An arginine in a loop just beyond a helix is the landmark of this site on RusA, a crossover junction endodeoxyribonuclease from Thermincola ferriacetica. Its charged tip and long aliphatic stem lie near a tyrosine-bearing helical face and the edge of a strand. The structures and binding effects described here are all computed, and none has been measured.

Target sequence: MLEKITLIIPGRPVPMVRMTRRGKYVKPRAQQYLDYLNAIAGYCYTVRPRPLLWDNISVDAAVYLPEGRRGDLDNYLKAFLDGLQRGGVFTDDKIVTEARVKIIPCPRGREKAEITIRKIG

Starting binder sequence: SLTPREQVEAGMEELEEEVLRKRRAASGGEEPESSTTYDTELMVDLYKNPKYQRNLEQMVEIDREEGDTDMENAAKNFIAFAKAALAAQ

The two are predicted to dock like this:
């Protein structure tokens, strides 16, 4: 039985930004964030079964970024959770009972996110 | 009896299982059956199969007809990313 899922999302991870309905349509950072959520959801599309029926999961995320400026750590985690939910990995975020996120330095051009989802119990 | 969605999904699952089995065999069986990695290479391997492409296109239409905007967009995004990655090879 499947108990662990790892998604490897290429490209520079994008942290959550606060959005209004109007801001969502006019600000480049809001659109960049929505595009990243859609990228995560696309990588989720082949995750089986659909939706996942686990009732208790942990999410462990590794954010690969070059040295320098970045967003806040918790906003990366929020982006990953939003993307997973949009991609149908779970429908109720209350089943996520453990979550970890870490930044891993990497060379330019090696940016990615590794998101591991584990069944608990 | 299976709905149209369930029929298309079952066909996709068969192809997905075949690809995953081949990848696990190529890695010497190091990944346990209870663990699966979803990456760009997997997307490309699946998308290269014409039957899988047709199933994806059917799923876009089915998701649209059922009003499931999130899953419709996820399927479209899978197609777009797999196409781009395939073209880059």
């Amino acid at each position: 039985m499947l108990e662990k899922i790892t998604l490897i999302i290429p490209g520079r991870p994008v942290p959550m930004v606060r959005m209004t309905r109007r801001g969502k349509y006019v600000k480049p950072r809001a659109q960049q964030y929505l595009d990243y959520l859609n990228a995560i959801a696309g990588y989720c599309y082949t995750v089986r079964p659909r939706p996942l029926l686990w009732d208790n999961i942990s999410v462990d995320a590794a954010v690969y970024l070059p040295e320098g400026r970045r967003g806040d750590l918790d906003n990366y985690l929020k982006a990953f959770l939003d993307g997973l939910q949009r991609g149908g990995v779970f429908t109720d975020d209350k089943i996520v009972t453990e979550a970890r996120v870490k930044i891993i330095p990497c060379p330019r051009g090696r940016e990615k996110a590794e998101i591991t989802i584990r069944k608990i119990g | 009896s299976l709905t149209p969605r369930e029929q298309v999904e079952a066909g996709m699952e068969e192809l997905e299982e075949e690809v995953l089995r081949k990848r696990r065999a190529a890695s010497g069986g190091e990944e346990p059956e209870s663990s699966t990695t979803y990456d760009t290479e997997l997307m490309v391997d699946l998308y290269k199969n014409p039957k899988y492409q047709r199933n994806l296109e059917q799923m876009v239409e089915i998701d649209r007809e059922e009003g499931d905007t999130d899953m419709e967009n996820a399927a479209k995004n899978f197609i777009a990313f797999a196409k781009a990655a395939l073209a880059a090879q």

The binder has 89 residues. Its first helix meets that arginine, R48, its strand pairs with the target's strand from K4 to I8, and its other helices face the target helix carrying Y43, Y45 and T46. Each variant is compared with its parent, the best design up to that point.

## Variant 1: S34W/Y52E/F81M

In the starting binder, loop residue S34 makes backbone hydrogen bonds with target E3 and K4. Binder Y52, in helix 3, grazes target T46, and F81, in helix 4, rests against target A39 and Y43.

The variant comes out far behind in the prediction. It has no reliable pose, so contacts cannot show whether the bulky tryptophan, the new charge or the flexible methionine is responsible.

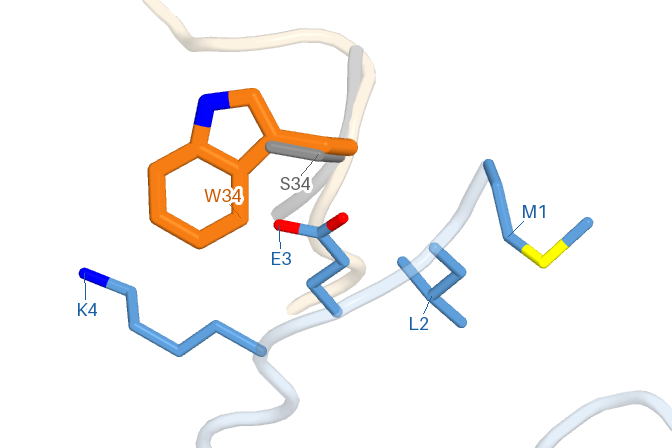
S34W laid onto the parent's pose beside target M1, L2, E3 and K4, with the old side chain gray, the new one orange and target residues blue. Throughout, dashed lines are the polar contacts of just the one model drawn; the description keeps to bonds found in a majority of the models.

## Variant 2: E16F

Binder E16, in helix 1, forms a salt bridge with target R48. Replacing it with phenylalanine brings a predicted gain, and E16F is carried forward.

The ring now lies against R48, while binder E13 loses touch with that arginine and binder T37 with target T6. Covering the arginine's stem with a nonpolar group probably offers more than an exposed ion pair, for which water competes.

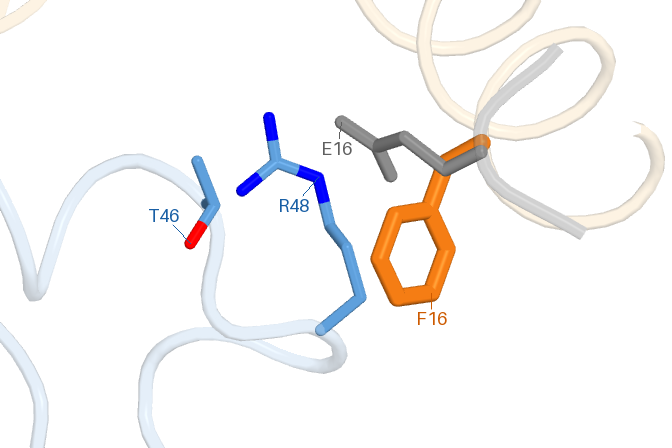
E16F beside target T46 and R48.

## Variant 3: T37L/F78A

Binder T37, on the strand, touches target I8, while F78, in helix 4, covers target Y45 and T46. The pair produces a large predicted loss.

L37 reaches target T6 as well as I8, but A78 meets only target G42, and binder L46 leaves target T46. Binder M12 gains contact with target R48, and M59 and D63 with target Y45, yet these apparently cannot replace the surface the ring buried.

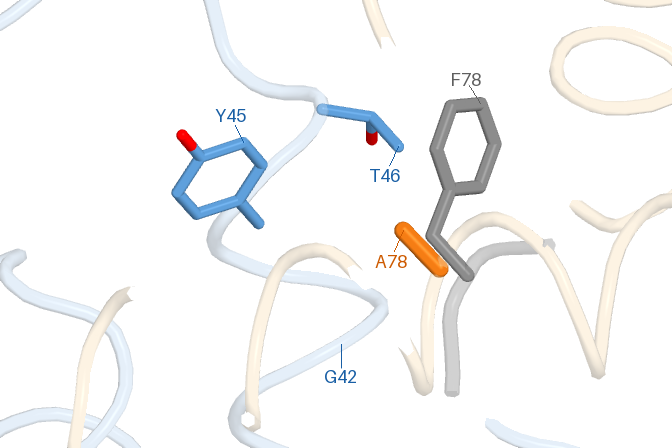
F78A with target G42, Y45 and T46.

## Variant 4: T37L/M59V

The mutation at binder T37, which touches target I8, is now paired with one at M59, a helix 3 residue that brushes target Y45. This variant comes out behind in the prediction.

L37 again spans target T6 and I8, and V59 remains marginal. Binder E9 gains a salt bridge to target R48, while D70 leaves target R86. Leucine may suit a strand less well than β-branched threonine. The milder loss also suggests that F78A contributed in variant 3, though neither comparison isolates it.

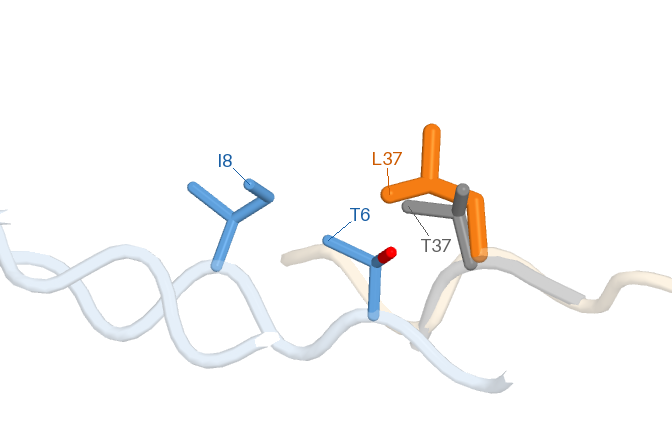
T37L beside target T6 and I8.

## Variant 5: T36V

Binder T36 pairs through its backbone with target K4 and T6. Valine keeps its shape but lacks the hydroxyl, and the result is a predicted loss.

The binder adopts a different pose, with V36 against target L34. Because valine can make the same backbone bonds, local chemistry does not readily explain the move.

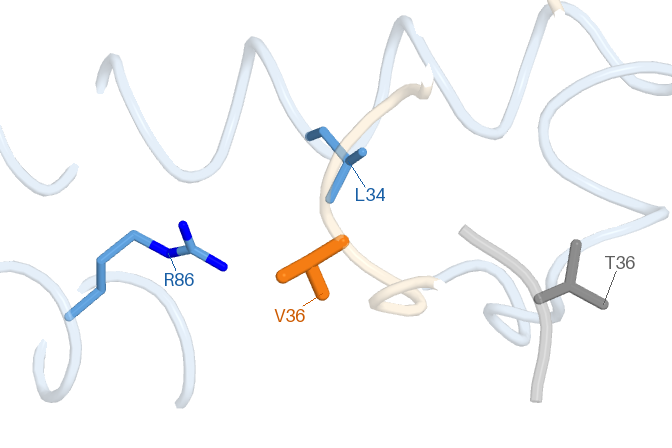
T36V with target L34 and R86, the parent laid onto the new pose.

## Variant 6: Y38L/L46F/D70E

On the binder's strand, Y38 touches target I5, L7, T46 and V47 and hydrogen-bonds to the backbone of T6, I8 and R48. Binder L46, in helix 2, meets target T46, and D70, in helix 4, forms a salt bridge with target R86. Together the mutations fall behind the parent in the prediction.

L38 preserves the strand pairing but gives up target T46 and the bond to R48. F46 still meets target T46, whereas E70 hardly reaches R86. Binder helix 1 gains contacts with R48, but binder D39, A74 and N77 lose theirs with target I8, A41 and N38. The cost may be spread across several positions.

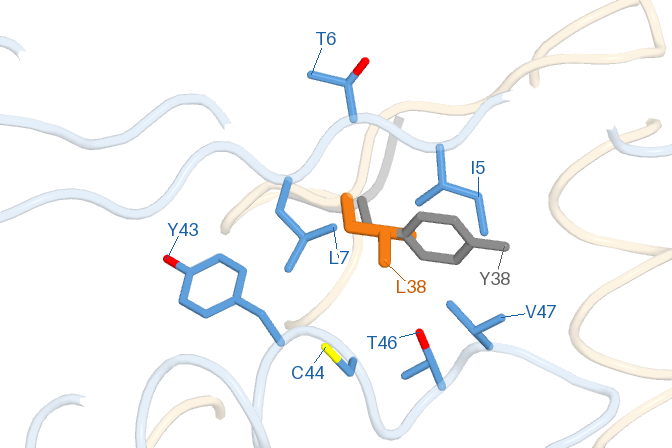
Y38L among target I5, T6, L7, Y43, C44, T46 and V47.

## Variant 7: M12L/F81I

Binder M12, in helix 1, only skims target Y45 and R48, while F81 sits against target A39 and Y43. The variant comes out ahead in the prediction and becomes the parent.

L12 settles against R48, and I81 keeps the ring's partners. Binder E9 bridges to R48, E13 meets target P49 and M43 meets target T46, although binder D39 and L46 lose contacts and D70 loses its salt bridge. Better enclosure of the arginine is a plausible cause, but either mutation could account for the gain.

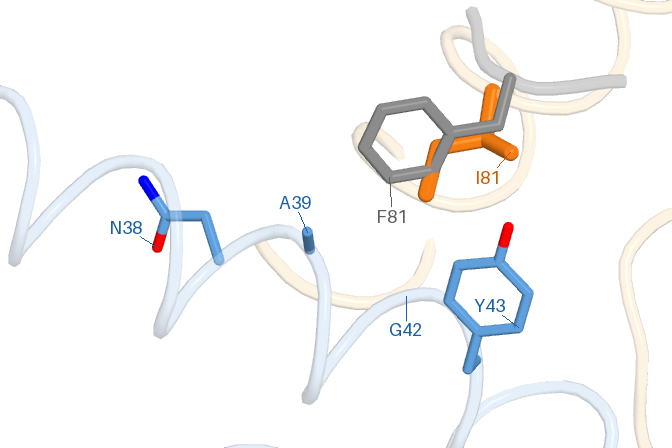
F81I with target N38, A39, G42 and Y43.

## Variant 8: M43A/A75L

Binder M43, in helix 2, lies across target Y43 and T46, and A75, in helix 4, sits against target Y45. Shrinking the first and enlarging the second gives a large predicted loss.

A43 holds no lasting contact. L75 still touches Y45, but binder A74 no longer does, and E9 and E13 lose target R48 and P49. The variant may open a cavity in one place while wedging the helices apart in another.

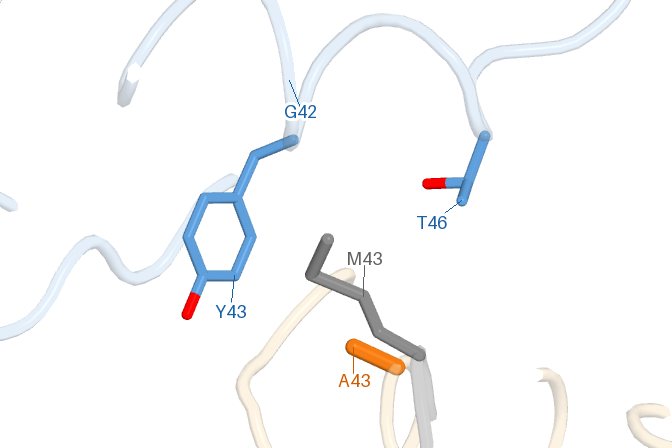
M43A beside target G42, Y43 and T46.

## Variant 9: T36V/D70N

Binder T36 again supplies backbone bonds to target K4 and T6, and D70 rests against target R86. With both mutated, the prediction is essentially unchanged, and the parent stays.

This time V36 retains the pairing and also touches target L2, so the displacement in variant 5 is not an inevitable effect of valine. N70 remains against R86, suggesting that a negative charge is dispensable there in this parent.

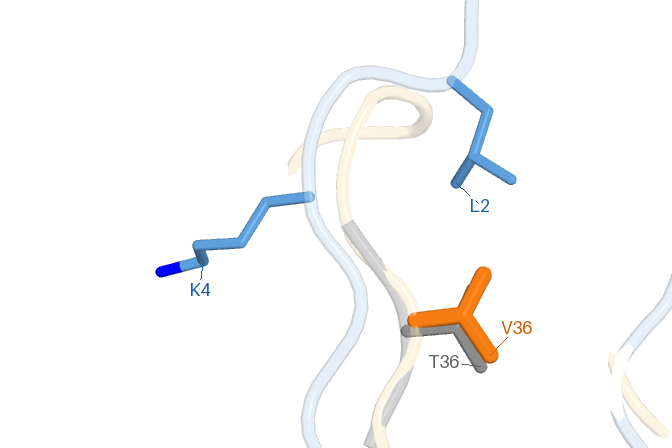
T36V beside target L2 and K4.

## Variant 10: S34G/A74G

Binder S34 touches target E3 and bonds to the backbone of E3 and K4, while A74, in helix 4, fits against target A41 and Y45. Removing both side chains leads to a predicted loss.

G34 keeps the backbone bonds but loses the packing against E3, and G74 only grazes the target helix. Binder I81 also leaves target A39, and E13 leaves target P49. Glycine probably costs both close packing and backbone rigidity.

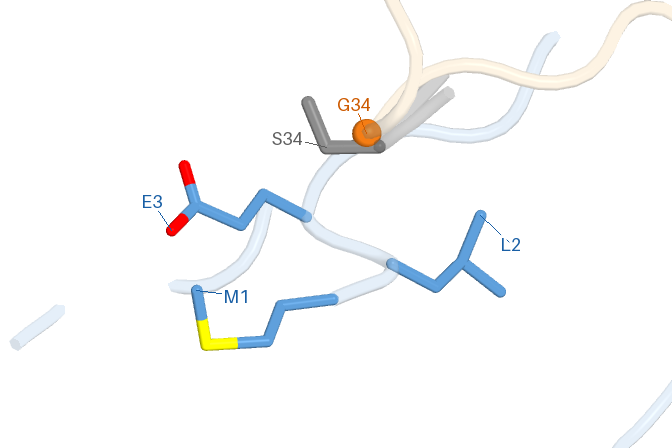
S34G with target M1, L2 and E3.

## Variant 11: A74G/A75Q/F78N

All these mutations fall on binder helix 4, where A74 touches target A41 and Y45, A75 touches Y45, and F78 covers G42, Y45 and T46. The prediction puts this variant far behind.

No dependable pose emerges. A likely explanation is that glycine and polar amides dismantle the nonpolar face presented to the target helix, though their separate effects are unknown.

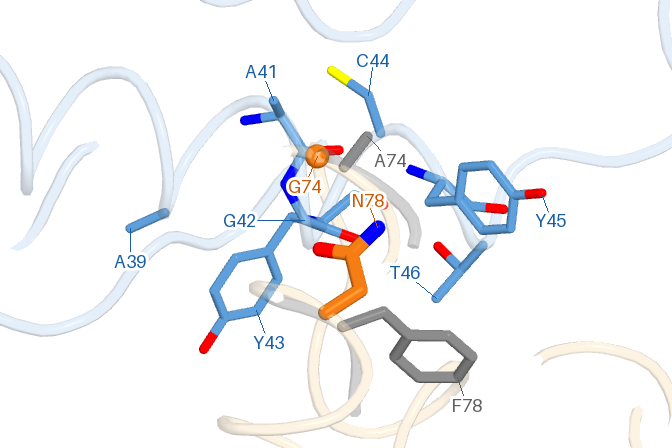
F78N and A74G laid onto the parent's pose, with target A39, A41, G42, Y43, C44, Y45 and T46.

## Variant 12: S34N/A75V

Binder S34 holds the start of the strand pairing at target E3 and K4, and A75 abuts target Y45. The predicted loss is large.

The binder docks differently, with N34 at target M19 and V75 at target P28. Valine is branched and poorly suited to helices, so it may not fit the alanine's place, but the asparagine could also contribute.

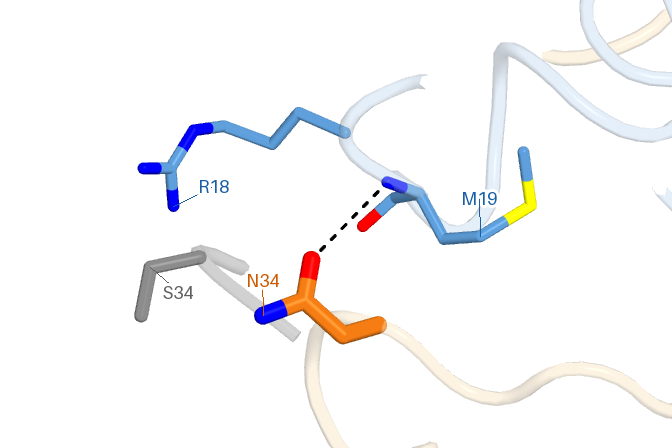
S34N with target R18 and M19, the parent laid onto the new pose.

## Variant 13: S35G/A75V

Here the mutation of binder A75, beside target Y45, accompanies one at S35, a strand residue touching target K4. The variant comes out behind in the prediction.

The pose shifts, leaving G35 faintly in touch with target K24 and V75 again at target P28. Binder E9, E13 and S34 lose their links to target R48, P49 and E3. The repeated displacement casts suspicion on the shared valine, although glycine may also loosen the strand.

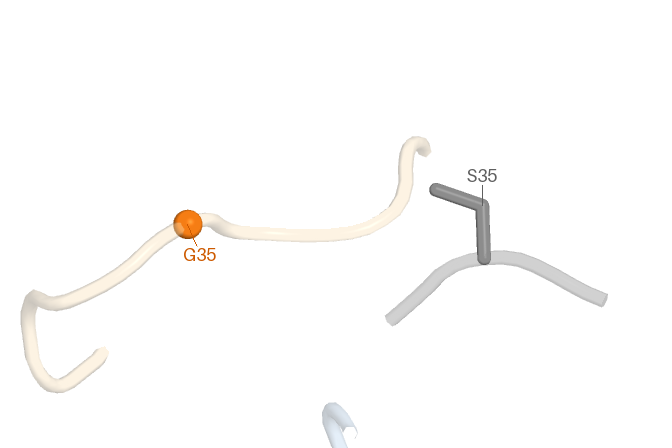
S35G with the parent laid onto the new pose, where no target residue is close enough to be drawn.

## Variant 14: S34T/Y38V/D39T

Binder S34 contacts target E3 and K4. Y38 pairs with target T6 and I8 while touching I5, L7, T46 and V47, and binder D39, in the following loop, grazes target I8 and Y43. These mutations yield a predicted gain, and all are carried forward.

T34 preserves the serine's contacts, V38 keeps the pairing and nestles against target L7, Y43 and T46, and T39 rests on I8. Binder F16 now reaches target T46 and V47, perhaps using space the tyrosine vacated, and E13 regains R48. All the new residues are β-branched, which may steady an extended backbone and could distinguish valine from the leucine of variant 6. No single mutation can be credited.

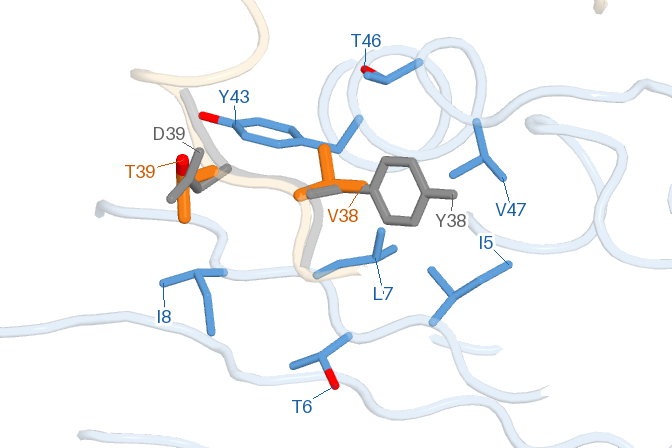
Y38V and D39T with target I5, T6, L7, I8, Y43, T46 and V47.

## Variant 15: M43Q/M59I/I81L

Binder M43 touches target Y43 and T46, M59 skims target Y45, and I81 meets target A39 and Y43. A predicted loss follows.

Q43 retains its packing and adds hydrogen bonds to target T46 and the backbone of G42. I59 stays peripheral, and L81 loses A39. The new bonds may not repay the cost of taking an amide out of water, or leucine may fit less closely than isoleucine.

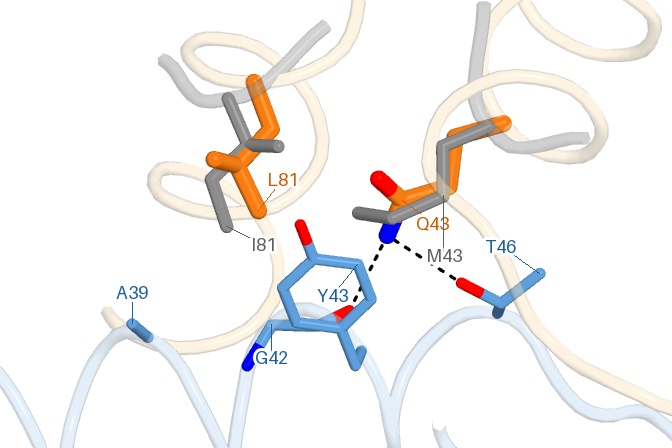
M43Q and I81L with target A39, G42, Y43 and T46.

## Variant 16: F16Y/F78Y

Binder F16 lies against target T46, V47 and R48, and F78 against T46. Adding a hydroxyl to each ring leaves the variant level with the parent in the prediction, and neither mutation is kept.

Both tyrosines keep those partners, while binder L12 loses target R48 and T36 loses target L2. The hydroxyls form no new bonds to the target, so the rings probably do the work.

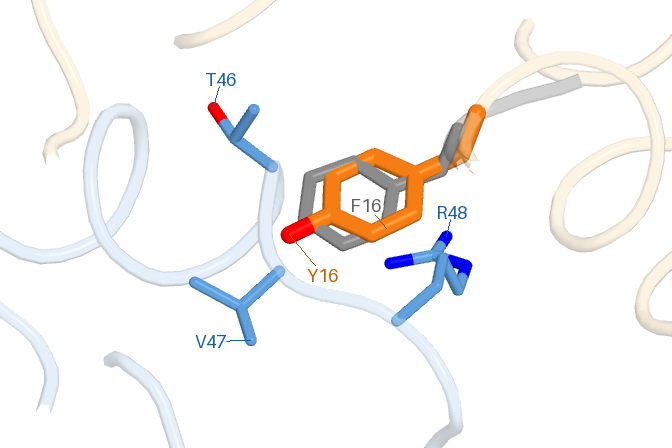
F16Y beside target T46, V47 and R48.

## Variant 17: F16L

Binder F16, spanning target T46, V47 and R48, is now replaced by leucine alone. There is no appreciable predicted gain or loss, and the parent is retained.

L16 keeps only the R48 contact, and binder T36 again leaves target L2. Since phenylalanine, tyrosine and leucine perform similarly, nonpolar contact with the arginine seems to matter more than aromaticity.

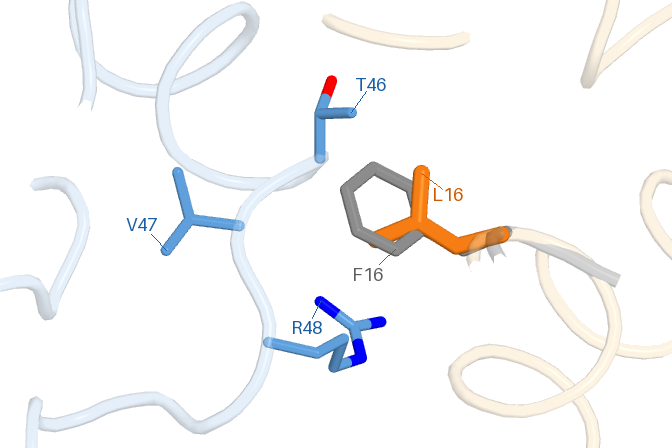
F16L beside target T46, V47 and R48.

## What the target favors

The best design is variant 14, carrying M12L/E16F/S34T/Y38V/D39T/F81I. It comes out far ahead of the starting binder in the prediction, with a confidently modelled interface.

Final binder sequence: SLTPREQVEAGLEELFEEVLRKRRAASGGEEPETSTTVTTELMVDLYKNPKYQRNLEQMVEIDREEGDTDMENAAKNFIAIAKAALAAQ

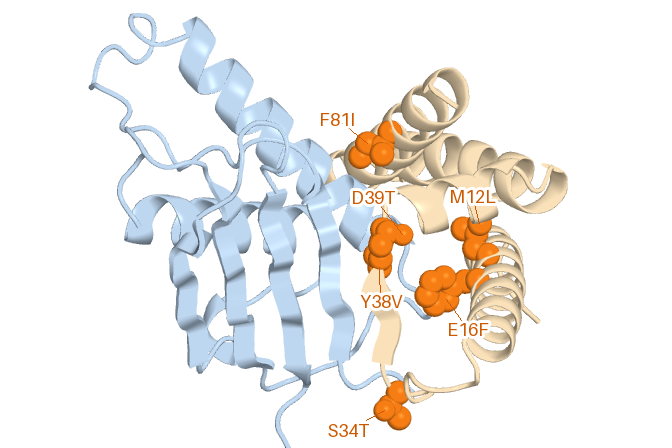
The final complex, with the target pale blue, the binder pale orange and the side chains that differ from the start shown as orange spheres.

Around target R48, the predictions favor nonpolar cover from binder positions 12 and 16, with E9 supplying a salt bridge alongside. Phenylalanine at 16 outperforms glutamate, and leucine or tyrosine serves about as well. Along the target strand, they favor unbroken backbone pairing from E3 to I8 through binder positions 34, 36 and 38. Compact β-branched residues at 34, 38 and 39 do well as a group.

Against the target helix, the favored surface is nonpolar and varied in size. Binder M43 and I81 meet target Y43, an aromatic ring at binder 78 covers target T46, and small alanines at binder 74 and 75 lie close to target Y45.

The predictions argue against enlarging binder position 75, removing the ring at 78, shortening M43 or making it polar, and placing glycine at 34, 35 or 74. These cautions come from combined mutations, so each is an inference about a position whose effect has not been isolated.